# Designing a nanobody against an anti-sigma factor antagonist

Target, an anti-sigma factor antagonist: MHIRGDHAELTVGGSLDVRSAADARTVLHSALDEGAGDLVLDLSDLAALDATGLGVIMGAHRQAGRCGRRLVLRNVPPQMQRLLVATRLHRILAIEGGIRATPL

Starting nanobody, numbered sequentially: EVQLVESGGGVVQPGGSLRLSCAASGFTISSYSMYWYRQAAGIERELIASIFSSGGTLYVDSVKGRFTISRDNSENTMYLQMNSLRAEDTGLYYCAKTPSGRFVFGGNGDKDIEVWGQGTLVTVSS

Backbone model:
Amino acid sequence: MHIRGDHAELTVGGSLDVRSAADARTVLHSALDEGAGDLVLDLSDLAALDATGLGVIMGAHRQAGRCGRRLVLRNVPPQMQRLLVATRLHRILAIEGGIRATPL
Amino acid sequence: EVQLVESGGGVVQPGGSLRLSCAASGFTISSYSMYWYRQAAGIERELIASIFSSGGTLYVDSVKGRFTISRDNSENTMYLQMNSLRAEDTGLYYCAKTPSGRFVFGGNGDKDIEVWGQGTLVTVSS
């Protein structure tokens, strides 16, 4: 797993799962503590996600709300989009461009 | 002028301990994310430990449980406590900082580093 960016935008790549969850929580919490407005998570490099990793995203969503901020997901991979729909979390999470990009 | 100066490197037996210091000047250390990198001969520098402005800490797997990053804000100094040292820990150790609000974890974050120290040599040898 790798994470890089700033308090307004982070890119998350690799695997967000049970093994990386604690590290991901630490970075996301640190980024949320120091900014204002939206925190964008760019997921274009995300290769794998499990239920624990989804819990990290939901925890960050709740933490953002407590800080008066909003978590926004960008470039959500197709596999993650399916998981968000199946769990109905697409109704809760802010997703840039919505759940399914229109084909061009 | 922003500067980082490492100290505390030396020669130590396997299983031994060292504490590295990174004295910062020109900025308040607690307002930034700070990092330790190391470089073994013939290998690219690798990120091994991070301390964020929030106080959160992260480590790569090869040093987890053995190394501890910390800071003393009254001394404007970051530390790396290295315990249970092994031959593969031999190398140049650098402290580094990113610009305000910038975070790096995992992978090689060299492009994001704003200021590097000159390095302090750690040799683990029997």

All structures and effects described here are model predictions, untested by experiment.

## CDR3 and the target's N-terminal segment

Problem 1. What does G109T + D112E do to predicted binding?

Solution. It strengthens predicted binding, and both changes carry forward. Glu112 gives up the salt bridge to target Arg4 and, like Thr109, only grazes it. Binder Leu58 gains packing on target Val27, but hydrogen bonds vanish elsewhere, so the contacts leave the gain unexplained.

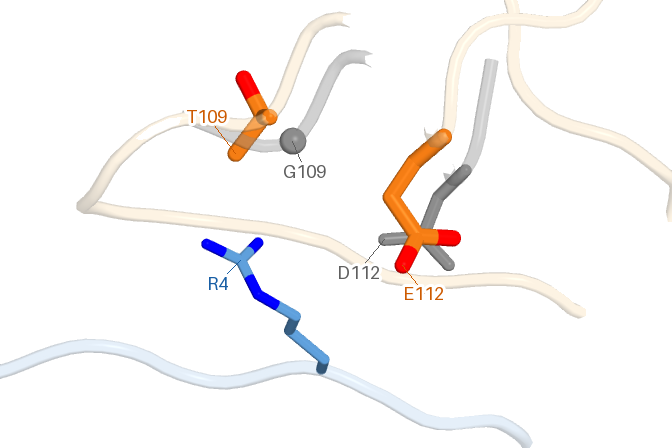
D112E and G109T near target Arg4, with old side chains gray, new ones orange and target residues blue. Throughout, dashed lines are the polar contacts of just the one model drawn; a bond that most other predictions lack is treated as absent in the text.

Problem 2. Consider F105L + T109N. Does it raise, lower or preserve modelled binding?

Solution. It lowers modelled binding sharply. Leu105 keeps the backbone hydrogen bond to target Ile3 and adds packing, but Asn109 leaves target Arg4. Binder Lys64 loses its salt bridge to target Asp23, and CDR2 loses packing on target Val27, which may outweigh the additions.

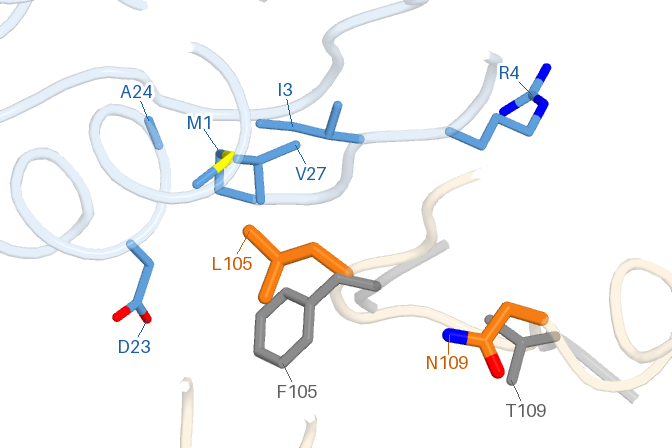
F105L and T109N with target Met1, Ile3, Arg4, Asp23 and Val27.

Problem 3. Relative to the best design so far, is F103Q + G106Y predicted to be tighter or looser?

Solution. Far looser, with no reliable predicted pose. Binder Phe103 had rested against target Asp6, Leu10 and Ala31, a partly nonpolar patch that glutamine probably suits poorly. Replacing Gly106, whose backbone bonded to target Arg4, may also contribute.

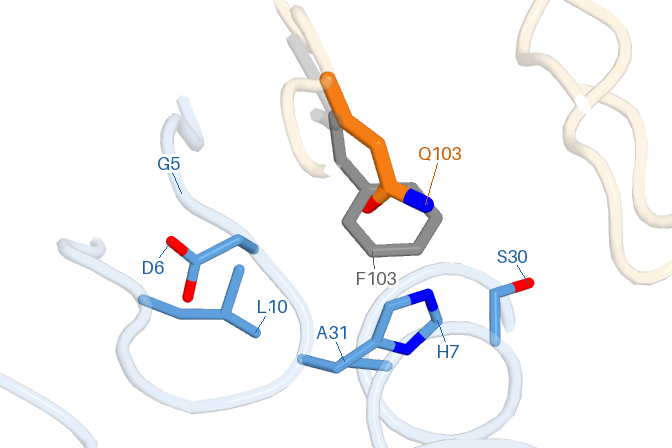
F103Q overlaid on the earlier pose, near target Asp6, Leu10 and Ala31.

Problem 4. Does L58Y + R102N + F103D do anything to computed binding?

Solution. Yes, computed binding weakens greatly, and the binder cannot be placed confidently. Burying a charged aspartate beside target Leu10 is plausibly costly, though the replaced Leu58 and Arg102 also made contacts.

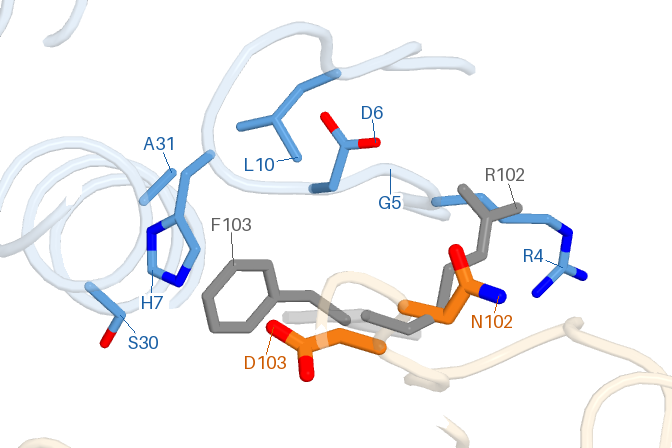
F103D and R102N overlaid on the earlier pose, near target Gly5, Leu10 and Ala31.

## CDR2 and the target helix

Problem 5. Does the F52V + S54G variant lose predicted affinity?

Solution. Yes, predicted affinity falls. Binder Phe52 covered target Thr26, Val27 and Ser30, a surface the shorter valine hardly reaches. Gly54 also forfeits serine's hydrogen bond to target Ser30. Either loss could matter.

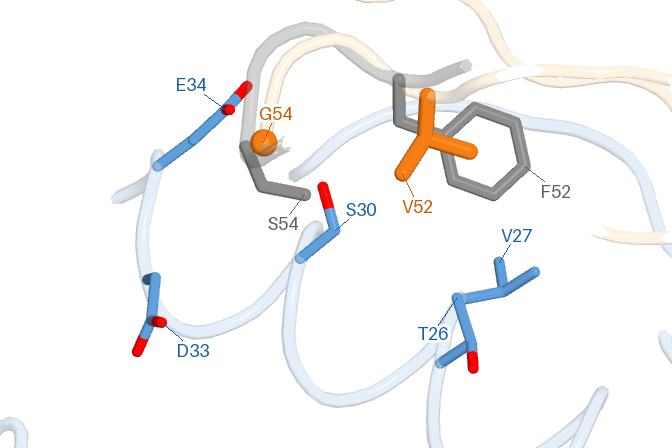
F52V and S54G with target Thr26, Val27, Ser30 and Glu34.

Problem 6. What does S54G + L58N do to modelled binding?

Solution. It weakens modelled binding greatly. Binder Leu58 spanned target Asp23, Thr26 and Val27, whereas polar Asn58 retains only Thr26. Gly54 trades its contacts with target Ser30 for a backbone bond to Glu34, apparently too little compensation.

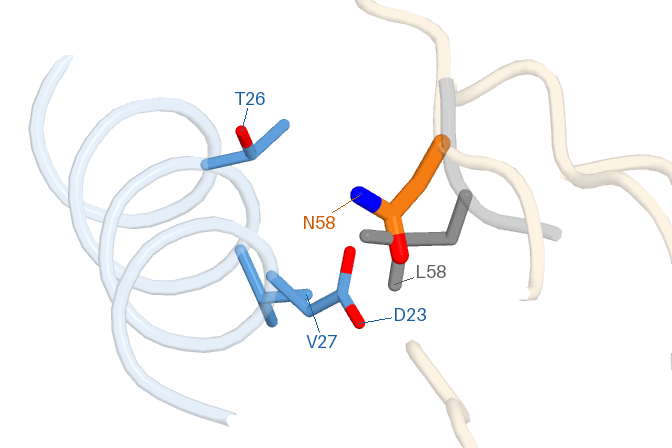
L58N beside target Asp23, Thr26 and Val27.

## The CDR3 glycines and other loop positions

Problem 7. Consider S54N + G101N + G107D. Does it raise, lower or preserve predicted binding?

Solution. It lowers predicted binding, although Asn54 adds a hydrogen bond to target Asp33 and Asn101 meets target His7. Asp107 makes only glancing contact, and binder Leu58 loses target Val27. Replacing flexible glycines may strain the loop.

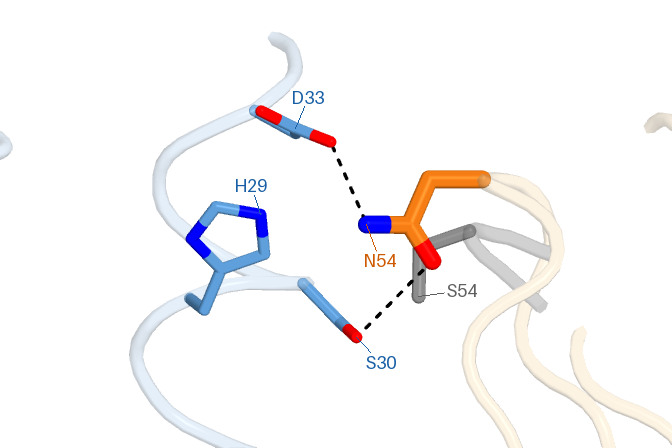
S54N beside target His29, Ser30 and Asp33.

Problem 8. Is G101H + F103N + G107E expected to bind more tightly or loosely than the best design so far?

Solution. Much more loosely, in a prediction with no dependable pose. The glycines only skimmed the target, while Phe103 packed against it. As in rounds 3 and 4, a polar replacement for this ring is a likely cause, though not isolated.

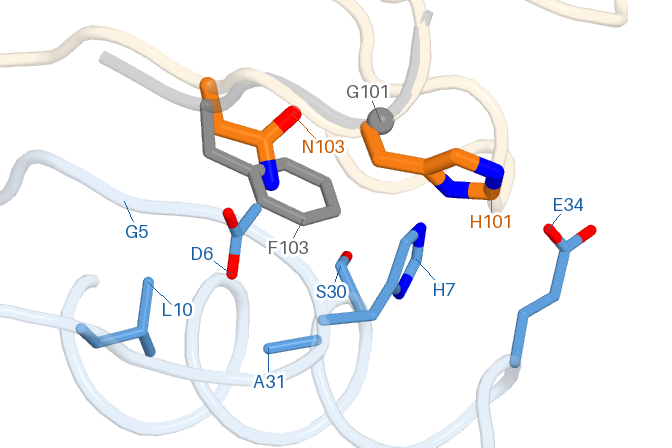
F103N and G101H overlaid on the earlier pose, near target His7, Leu10 and Ala31.

## Around target Thr26 and Val27

Problem 9. Does F52I + Y59F affect computed binding at all?

Solution. Yes, it weakens computed binding. Ile52 keeps target Val27 and Ser30 but loses Thr26, while Phe59 brushes target Asp23 as tyrosine did. Isoleucine, branched near the backbone, may fit the helix less well than a flat ring.

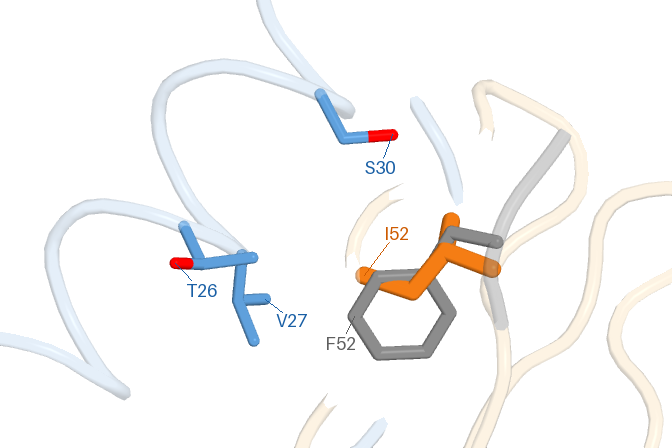
F52I against target Thr26, Val27 and Ser30.

Problem 10. Does the F52I + L58I variant lose modelled affinity?

Solution. Yes, modelled affinity drops steeply. Ile52 retains phenylalanine's partners this time, but Ile58 loses target Val27 and binder Ser54 stops packing against target Ser30. These modest differences do not fully explain so large a drop.

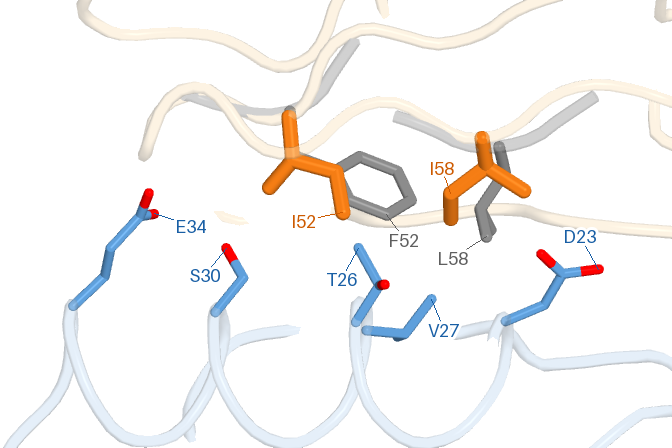
F52I and L58I with target Asp23, Thr26, Val27 and Ser30.

Problem 11. What does F52L + L58T do to predicted binding?

Solution. Nothing notable; predicted binding holds steady, and the changes are not kept. Leu52 preserves the ring's contacts, while Thr58 holds target Asp23 and Thr26 without Val27. Contacts resemble those of round 10, suggesting that exact side-chain shape matters.

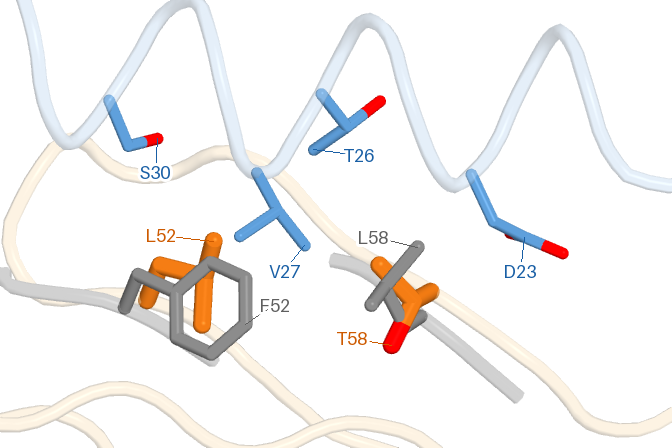
F52L and L58T with target Asp23, Thr26, Val27 and Ser30.

## Across the helix and strand

Problem 12. Consider G56A + S100K. Does it raise, lower or preserve computed binding?

Solution. It raises computed binding, giving a new best design so far. Ala56, like glycine, only grazes target Thr26 and Ser30, and binder position 100 still has no stable contact. Stiffening CDR2 or adding positive charge might help, but the contacts offer no explanation.

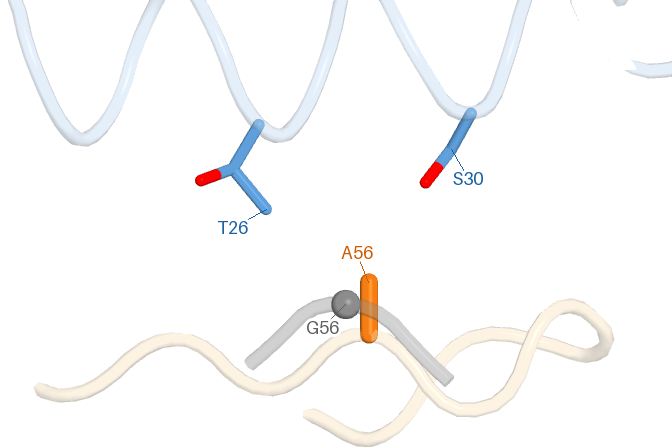
G56A near target Thr26 and Ser30.

Problem 13. Relative to the best design so far, is F52L + F105L predicted to be tighter or looser?

Solution. Looser, the model predicts. Leu105 adds packing against target Ile3 and Val27, but Leu52 merely skims the helix where phenylalanine packed. As in round 2, binder Lys64 loses its salt bridge to target Asp23.

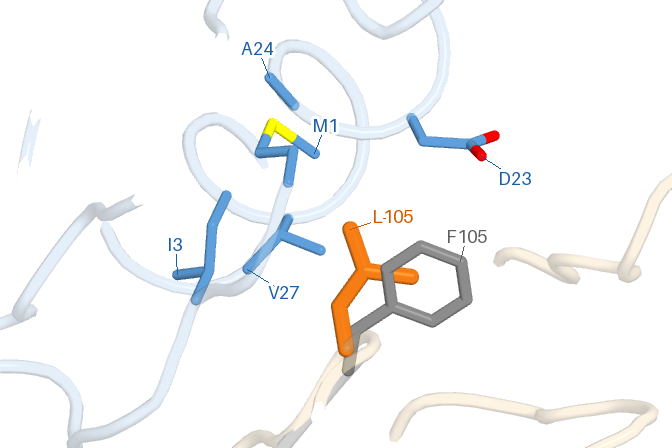
F105L among target Met1, Ile3, Asp23 and Val27.

Problem 14. Does T57Y + R102N do anything to modelled binding?

Solution. Yes, it weakens modelled binding. Tyr57 touches target Thr26 as lightly as threonine did. Binder Arg102 lay against target Gly5, which the shorter asparagine scarcely reaches, so length may matter here.

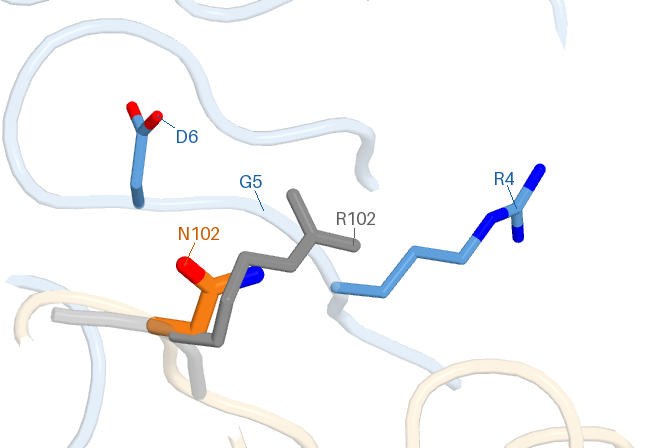
R102N near target Arg4, Gly5 and Asp6.

Problem 15. Does the S54N + F105L variant lose predicted affinity?

Solution. No, predicted affinity is preserved, though the variant is not adopted. Asn54 adds a hydrogen bond to target Asp33, and Leu105 packs as in round 13. The new bond, or the survival of binder Lys64's salt bridge, may explain why leucine is tolerated here.

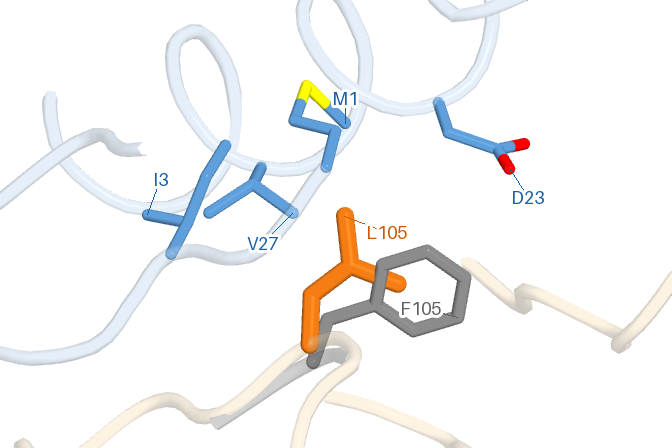
F105L with target Met1, Ile3, Asp23 and Val27.

Problem 16. What does S33N + S54N + E112D do to computed binding?

Solution. It strengthens computed binding, and all three changes carry forward. Binder position 33 makes no lasting contact before or after. Glu112 bridges to target Arg4 by this stage, and Asp112 does likewise. Asn54, whose longer amide bonds to target Asp33 as well as Ser30, is a plausible but unproven contributor.

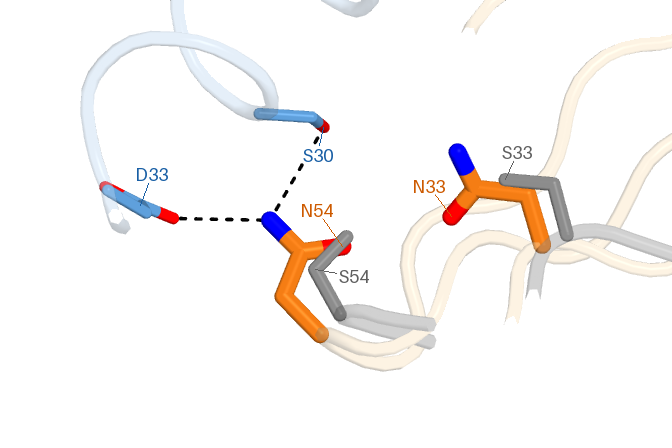
S54N and S33N with target Ser30 and Asp33.

## The helix from Asp23 to Glu34

Problem 17. Consider F52D + R102Q. Does it raise, lower or preserve predicted binding?

Solution. It lowers predicted binding sharply. Asp52 hydrogen-bonds to target Ser30 but abandons the ring's packing, and binder Asn54 loses its bonds to the helix. Gln102 only brushes target Gly5. A charge probably sits poorly beside the target's nonpolar Val27.

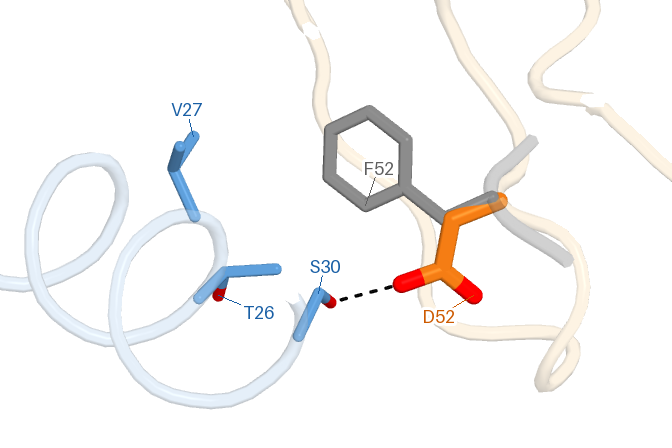
F52D beside target Thr26, Val27 and Ser30.

Problem 18. Is S53T + Y59R + T109Y modelled as tighter or looser than the best design so far?

Solution. Neither; modelled affinity is similar, and nothing is kept. Thr53 loses serine's hydrogen bond to target Glu34, Arg59 only grazes target Asp23 despite its opposite charge, and Tyr109 loses the light contact with target Arg4. These positions seem permissive.

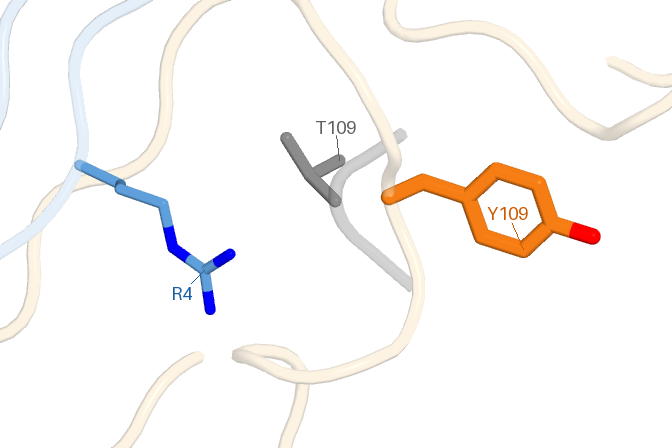
T109Y with target Arg4.

Problem 19. Does S53A + Y59V affect predicted binding at all?

Solution. Not really; the prediction is neutral, and the design stays unchanged. Ala53 lacks the hydroxyl that bonded to target Glu34, Val59 leaves target Asp23, and binder Phe52 gains packing on target Thr26. The Glu34 bond again looks dispensable.

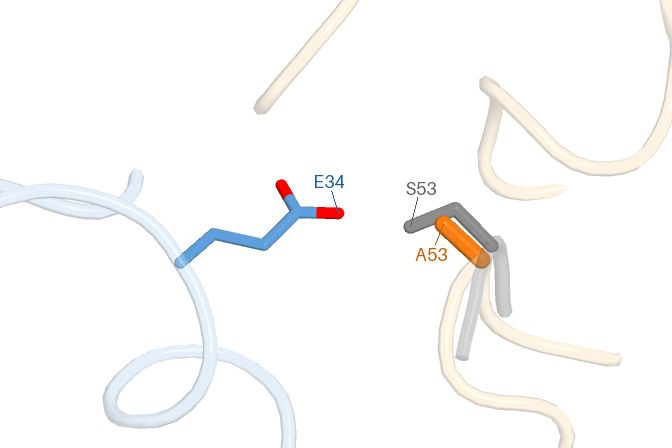
S53A beside target Glu34.

## The whole interface

The best design comes from round 16. It carries S33N + S54N + G56A + S100K + G109T and is predicted, with a confident interface, to bind far better than the start.

Final sequence: EVQLVESGGGVVQPGGSLRLSCAASGFTISSYNMYWYRQAAGIERELIASIFSNGATLYVDSVKGRFTISRDNSENTMYLQMNSLRAEDTGLYYCAKTPKGRFVFGGNTDKDIEVWGQGTLVTVSS

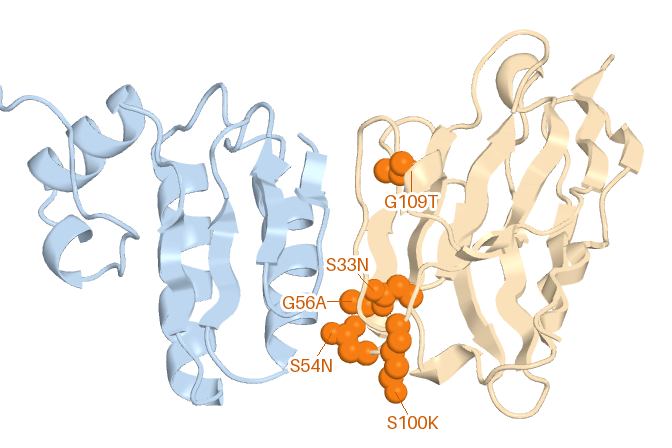
The final complex, with the target pale blue, the binder pale orange and side chains that differ from the start as orange spheres.

## What this target wants

The predictions favor a CDR3 whose backbone pairs with the target, Phe103 with target Gly5 and Phe105 with target Ile3. Both positions are best left as phenylalanine, although leucine at 105 can be tolerated. The long Arg102 is worth keeping, as are the charge pairs joining binder Lys64 to target Asp23 and an acidic residue at binder position 112 to target Arg4.

Against the helix, they favor a bulky nonpolar side chain at binder position 52, preferably phenylalanine, with leucine at 58 and a hydrogen-bonding asparagine or serine at 54. The Leu52 and Thr58 pair is also tolerated, and binder positions 53 and 59 allow variety.

Although the changes came in combinations, the predictions argue against polar residues at binder position 103, aspartate, valine or isoleucine at 52, glycine at 54, and replacing the CDR3 glycines at 101, 106 and 107.